Engineer: The target is a DUF3630 domain-containing protein from Colwellia: MLSKQHTINLISTIDNQITITFNTEWFQEDISTLSQLILSKIFHHQLKEKIIGADRENLRFTWQASEFLLNFDYYSQSCWVNAHDEVSQMTIPALHELLTASSSQ

The starting nanobody, numbered sequentially like the target, is: QVQLVETGGGLVQPGGSLKLSCAASGSLGSLLVVGWYRQAPGKQRELVATMVLYPPRISEDSVKGRFTISRDNAKNTVYLQMNSLKPEDTAVYYCNALGRGRVRQEYWGQGTQVTVSS

Co-folded model of the target and the binder:
């Protein structure tokens, strides 16, 4: 019984922002694992920058020439993806569809 | 399953132009994104142009500036227009697509050789 194993519970898009929830409460030390769980679903992403703050961690990455932020706020237990710029906002629905697909057979 | 077939590669002189085609075996509406990648000998495969097919939009994005991606929905084909070609553009060019739907699916074509030489 692995009490610390996290899985993605729900992925939804609200106001062109992808909200991600996990099956159990998570902490700052879990963020590297959680980010890998999410980013591994994104074919050909490139991680560009990682900013670690007191309560938040932000990972900037590219996918299909668009730029995104993967964000964690551990106090609110929030995880979300938003576009880094206005042009990239148009790609959020495609990224959402990719993230909600199952792994290949 | 979607099959992708690239055509249009060949030998071209520096400064010339070439248009590559990527024909899909099914509707482009079954695809999420299409991209053109290239790989020169001894180098890693790199993205040179990409187009988001779903949801439909008009925007095009060319990573290399001299290359333009476009589509023809009636022919289920995506194109790469390459202008002002240079010897460093010599590579195998691959069409790549990600499928829409419940299962993440990636498709690659077999590649087409582009050689820029005098």
């Amino acid at each position: 019984m692995l009490s610390k194993q996290h899985t993605i519970n729900l992925i939804s898009t609200i106001d062109n922002q992808i909200t991600i929830t996990f099956n159990t409460e998570w902490f700052q030390e879990d963020i590297s694992t959680l980010s890998q769980l999410i980013l591994s679903k994104i074919f050909h992403h490139q991680l560009k920058e990682k900013i670690i703050g007191a309560d938040r961690e932000n990972l900037r990455f590219t996918w299909q020439a668009s730029e995104f932020l993967l964000n964690f706020d551990y106090y609110s237990q929030s995880c979300w993806v938003n576009a880094h710029d206005e042009v990239s906002q148009m790609t959020i629905p495609a990224l959402h569809e990719l993230l909600t697909a199952s792994s290949s057979q | 399953q979607v099959q992708l077939v690239e055509t249009g590669g060949g030998l071209v002189q520096p400064g010339g132009s070439l248009k590559l085609s990527c024909a899909a075996s099914g509707s482009l509406g079954s695809l999420l994104v299409v991209g053109w990648y290239r790989q020169a000998p001894g180098k890693q495969r790199e993205l040179v142009a990409t187009m988001v097919l779903y949801p439909p939009r008009i925007s095009e994005d060319s990573v290399k500036g001299r290359f333009t991606i476009s589509r023809d929905n009636a022919k289920n084909t995506v194109y790469l227009q390459m202008n002002s070609l240079k010897p460093e553009d010599t590579a195998v060019y691959y069409c790549n697509a990600l499928g829409r739907g419940r299962v993440r699916q990636e498709y690659w074509g077999q590649g087409t050789q582009v050689t820029v030489s005098s």

Analyst: All structures and binding effects here are computed, not measured.

Engineer: Should T50I/V52L/R57Q/V103L bind worse than the starting sequence?

Analyst: Yes, far worse by prediction, with no reliable placement on the target. In the parent sequence, CDR2's Thr50 hydrogen-bonds to target Gln64, which isoleucine's side chain cannot do. That may matter, but the changes cannot be separated.

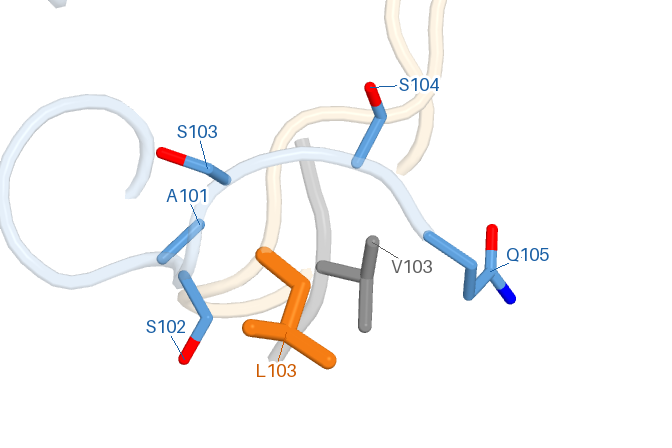
V103L on the parent's pose near target Ser104, with old side chains gray, new ones orange and target residues blue. The close-ups each come from a single predicted structure, whose polar contacts are dashed; only those that persist from model to model count as bonds in the text.

Engineer: Is L32F/V33A/R100H/R104Y a downgrade?

Analyst: Yes, a large predicted downgrade, leaving the binding mode uncertain. In the parent's CDR3, Arg100 pairs with target Glu97, and Arg104 hydrogen-bonds to the target backbone. Rigid rings may be unable to copy that reach.

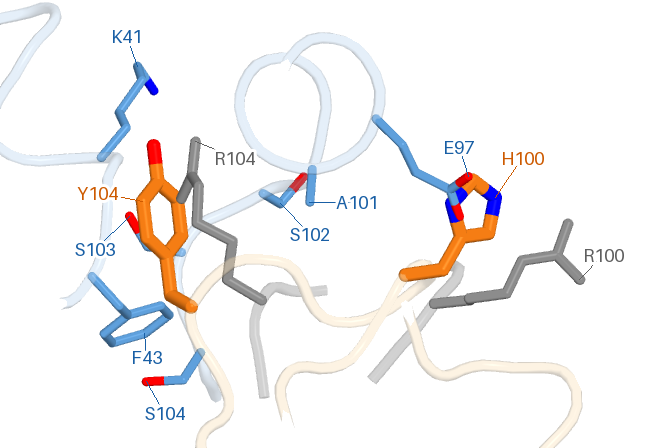
R104Y and R100H on the parent's pose, near target Lys41, Phe43 and Glu97.

Engineer: Would V33I/V52I/R57W/S59E bind more weakly or more strongly?

Analyst: Much more weakly, the predictions suggest, and no dependable complex emerges. The parent's Val33, in CDR1, rests against target Trp63 and Gln64, and Arg57 hydrogen-bonds to target Thr91. Larger replacements could crowd this surface.

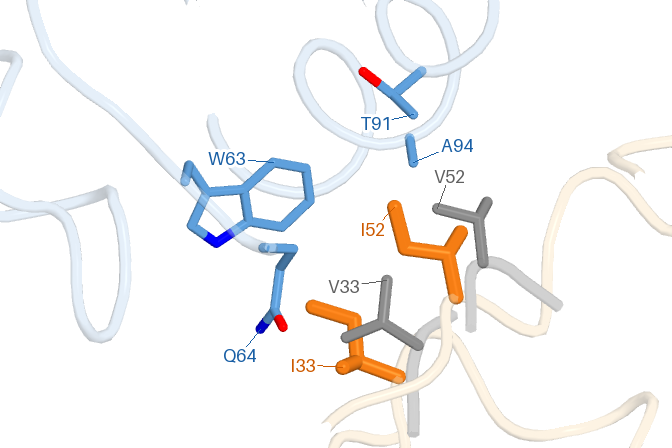
V33I and V52I beside target Trp63, Gln64, Thr91 and Ala94.

Engineer: Would you expect P55Y/L98I/Q105E/E106D to loosen the hold?

Analyst: No, it should tighten considerably, and this becomes the parent sequence. Binder Tyr55 lies against target Met90, whereas proline met Pro93. Binder Ile98 keeps only target Phe43, and Asp106 retains the hydrogen bond to target His44. CDR2 seems to resettle: Val52 gains target Trp63 and Gln64, and Leu53 gains Ala94, while Tyr54 and Arg57 lose their contacts. That repacking may explain the gain.

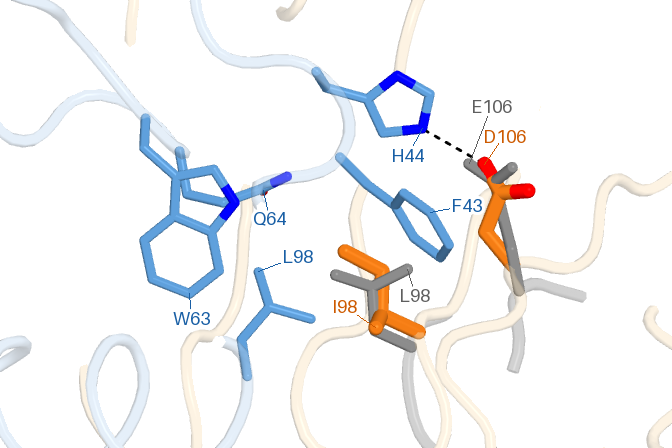
L98I and E106D beside target Phe43, His44 and Trp63.

Engineer: Is L32P/Y55H/I98L/R100Y worth synthesizing for tighter binding?

Analyst: No, it is predicted to bind worse. Binder Leu32 covered target Ala94, Glu97 and Leu98, but proline makes no lasting contact. Tyr100 takes over that patch while giving up arginine's salt bridge to Glu97. The binder's restored Leu98 regains target Trp63, apparently without compensating.

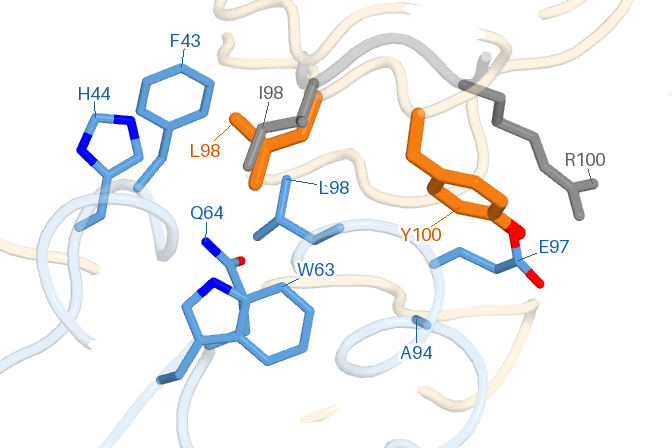
I98L and R100Y near target Phe43, Trp63 and Glu97.

Engineer: State how L53K/Y54E/R100A/D106E alters the interaction.

Analyst: The predicted interaction is enhanced, so this is the new parent. Binder Ala100 gives up the salt bridge to target Glu97, but Lys53 forms one instead, suggesting that the charge can come from either loop. Binder Glu106 adds packing against target His44, and Glu54 has no stable contact.

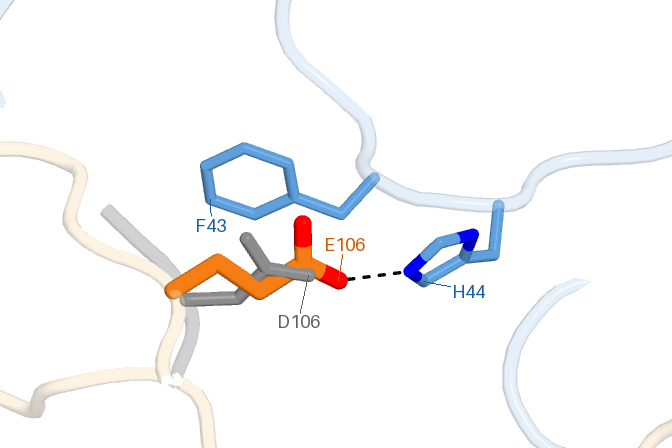
D106E beside target Phe43 and His44.

Engineer: Should K53G/A100S/R104Q/E105K bind worse than the parent?

Analyst: Yes, worse in the predictions. Binder Gly53 loses the salt bridge to target Glu97, which gets hydrogen bonds from Ser100 and the Gly101 backbone instead. Binder Gln104 avoids arginine's like-charge approach to target Lys41 but loses packing on Lys41 and Phe43. The losses plausibly outweigh the relief.

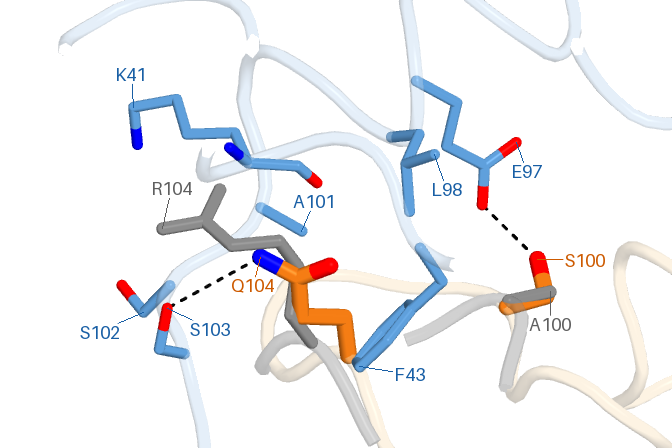
R104Q and A100S near target Lys41, Phe43 and Glu97.

Engineer: Should V33I/V52A/S59R/I98L count as a downgrade?

Analyst: Yes, a steep one by prediction, without a trustworthy docked arrangement. The parent's Val52 packs against target Trp63, Gln64 and Thr91, and alanine might leave a gap. V33I appears in a second losing variant, though never alone.

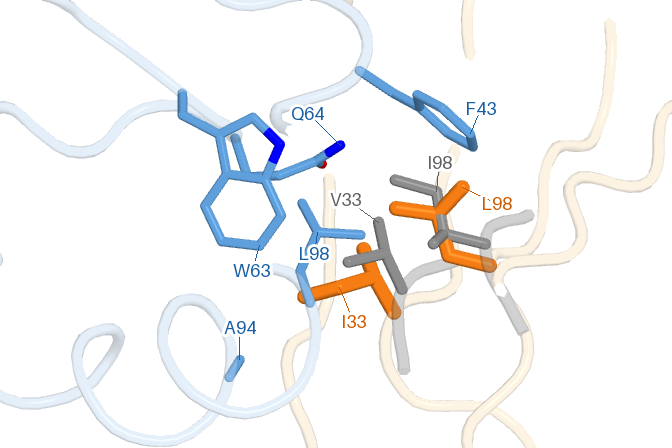
V33I and I98L near target Phe43, Trp63 and Gln64.

Engineer: Would L28I/V34M/G99R/E106D bind more weakly or more strongly?

Analyst: More strongly, by prediction, and it becomes the parent. Binder positions 28, 34 and 99 make no sustained target contact before or after, and Asp106 meets target Phe43 and His44 as glutamate did. The contacts don't explain this gain.

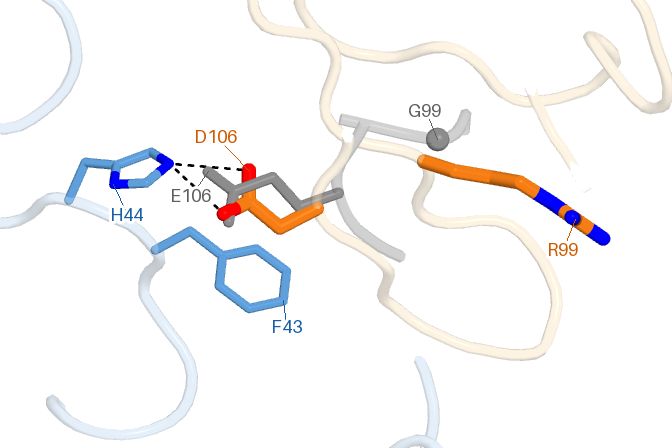
E106D and G99R, with target Phe43 and His44.

Engineer: Would L32Y/K53Y/I98V/A100H loosen the hold?

Analyst: Yes, the computed hold loosens greatly, and the binder's position is unresolved. K53Y removes the positive partner of target Glu97. Rings replacing binder Leu32 and Ala100 may also crowd target Leu98, which both touch in the parent.

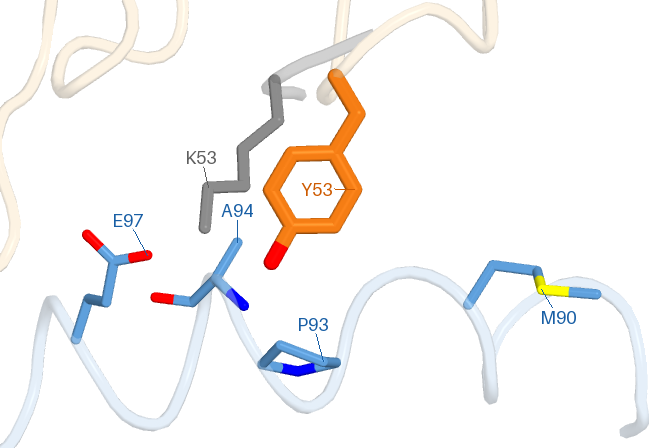
K53Y on the parent's pose, near target Ala94 and Glu97.

Engineer: Is Y55R/I58L/S59Y/D106Q worth making for tighter binding?

Analyst: No, predicted binding is far worse, with no clear placement. The parent's Tyr55 offers target Met90 an aromatic face, which suits methionine, and Asp106 offers target His44 a carboxylate. Losing either could contribute.

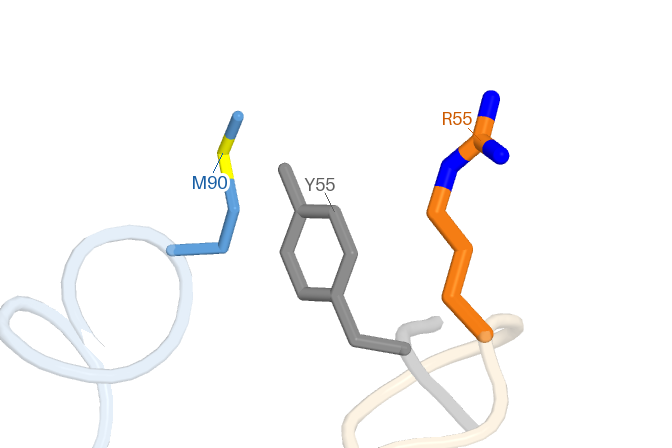
Y55R on the parent's pose, beside target Met90.

Engineer: How does R57H/I58L/V103F/R104H alter the interaction?

Analyst: The modelled interaction is greatly diminished. Binder Arg104 hydrogen-bonded to the backbone of target Leu98, Leu99 and Ala101, while histidine only packs against Phe43. Binder His57 trades hydrogen bonds with target Ala65 and Ser66 for one with Thr91, and Phe103 loses target Ser104. Both histidines are probably too short to replace arginine.

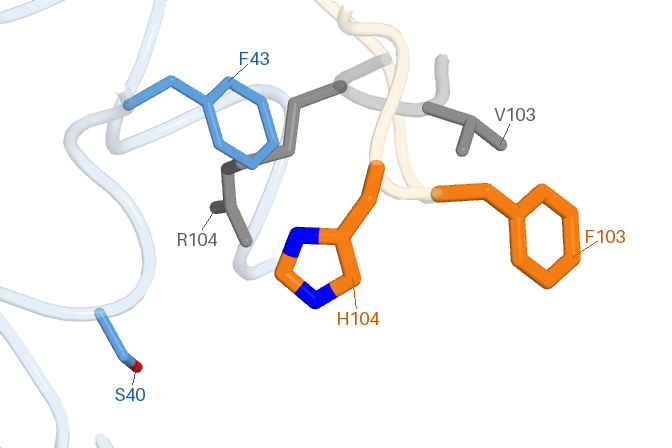
R104H and V103F near target Ser40 and Phe43, with the parent laid onto the variant's pose.

Engineer: Should T50S/Y55R/I98Y/V103F bind worse?

Analyst: Yes, it is expected to bind far worse, and its orientation is uncertain. Serine lacks the methyl group of binder Thr50, which packs against target Gln64, and tyrosine may be too large where Ile98 meets target Phe43. Neither explanation is tested alone.

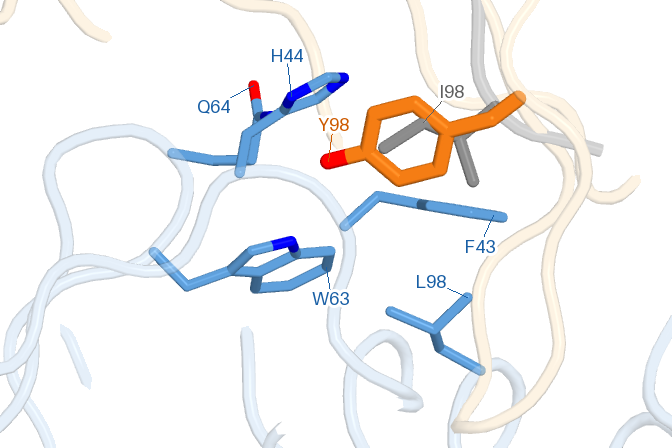
I98Y on the parent's pose, near target Phe43 and Trp63.

Engineer: Is T50V/Y55H/S59D/D106N a downgrade?

Analyst: Yes, a major predicted downgrade. Binder Val50 still touches target Gln64 but loses the hydrogen bond. Asn106 keeps its bond to target His44 but loses the packing there and on Phe43, while His55 still meets target Met90. Binder Arg104 also loses several backbone bonds, suggesting the disturbance spreads.

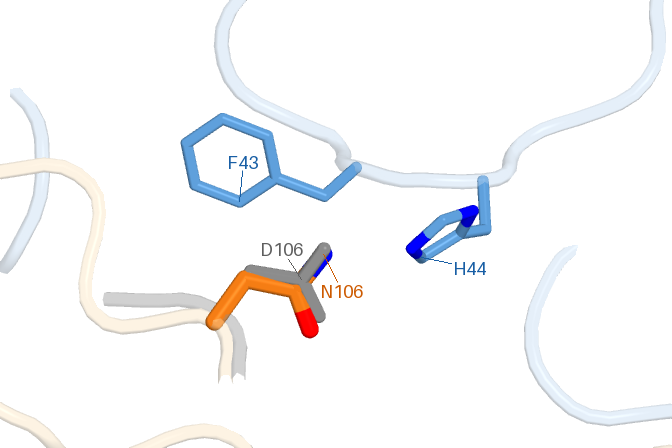
D106N beside target Phe43 and His44.

Engineer: Would L32M/Y55F/R57Y/G101R bind more weakly or more strongly?

Analyst: Far more weakly, in prediction, with no convincing bound arrangement. Tyrosine may not reproduce binder Arg57's hydrogen bonds to target Ala65 and Ser66. Replacing binder Gly101, which only grazes the target, could also restrict CDR3's backbone.

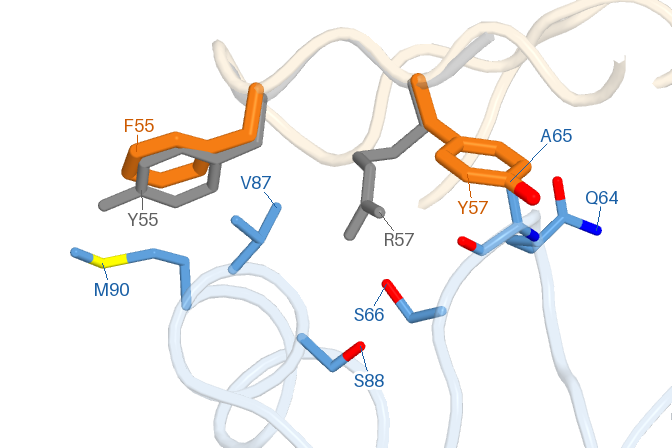
R57Y and Y55F on the parent's pose, near target Ala65, Ser66 and Met90.

Engineer: Would L32I/I98S/A100L/E105F loosen the hold?

Analyst: Yes, sharply, according to the predictions. Binder Ile32 leaves target Ala94, Glu97 and Leu98 for Trp63. Small, polar Ser98 loses target Phe43, and Leu100 meets target Glu97 instead of Leu98. Binder Arg102 and Val103 also release the target's tail, so CDR3 probably shifts.

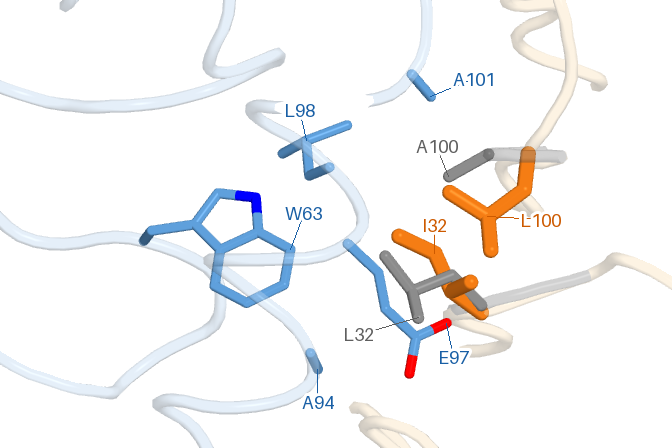
L32I and A100L near target Trp63, Glu97 and Leu98.

Engineer: Which design comes out best?

Analyst: The one carrying P55Y/L98I/Q105E/E106D, then L53K/Y54E/R100A/D106E, then L28I/V34M/G99R/E106D. It is predicted to bind far better than the start, with a confidently modelled interface: QVQLVETGGGLVQPGGSLKLSCAASGSIGSLLVMGWYRQAPGKQRELVATMVKEYPRISEDSVKGRFTISRDNAKNTVYLQMNSLKPEDTAVYYCNAIRAGRVREDYWGQGTQVTVSS

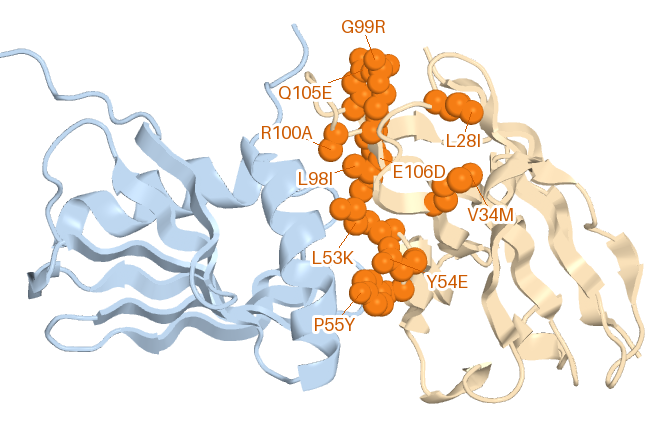
The final complex, with the target pale blue, the binder pale orange and changed side chains as orange spheres.

Engineer: What does this target want from a binder?

Analyst: Changes always come in groups, so individual preferences are inferred. The predictions favor compact aliphatic binder residues: Leu32 against the target's Ala94–Leu98 helical stretch, Val33 and Val52 against Trp63 and Gln64, and Ile98 against Phe43. They also favor Tyr55 against target Met90 and Thr50's hydroxyl for target Gln64.

Among charged binder residues, they favor Lys53 opposite target Glu97, long arginines at 57 and 104 that reach the target backbone, and aspartate or glutamate at 106 beside target His44. They point away from rings at binder positions 32, 57, 100 and 104, losing the hydroxyl at 50, neutralizing 106, and leaving target Glu97 without a positive partner.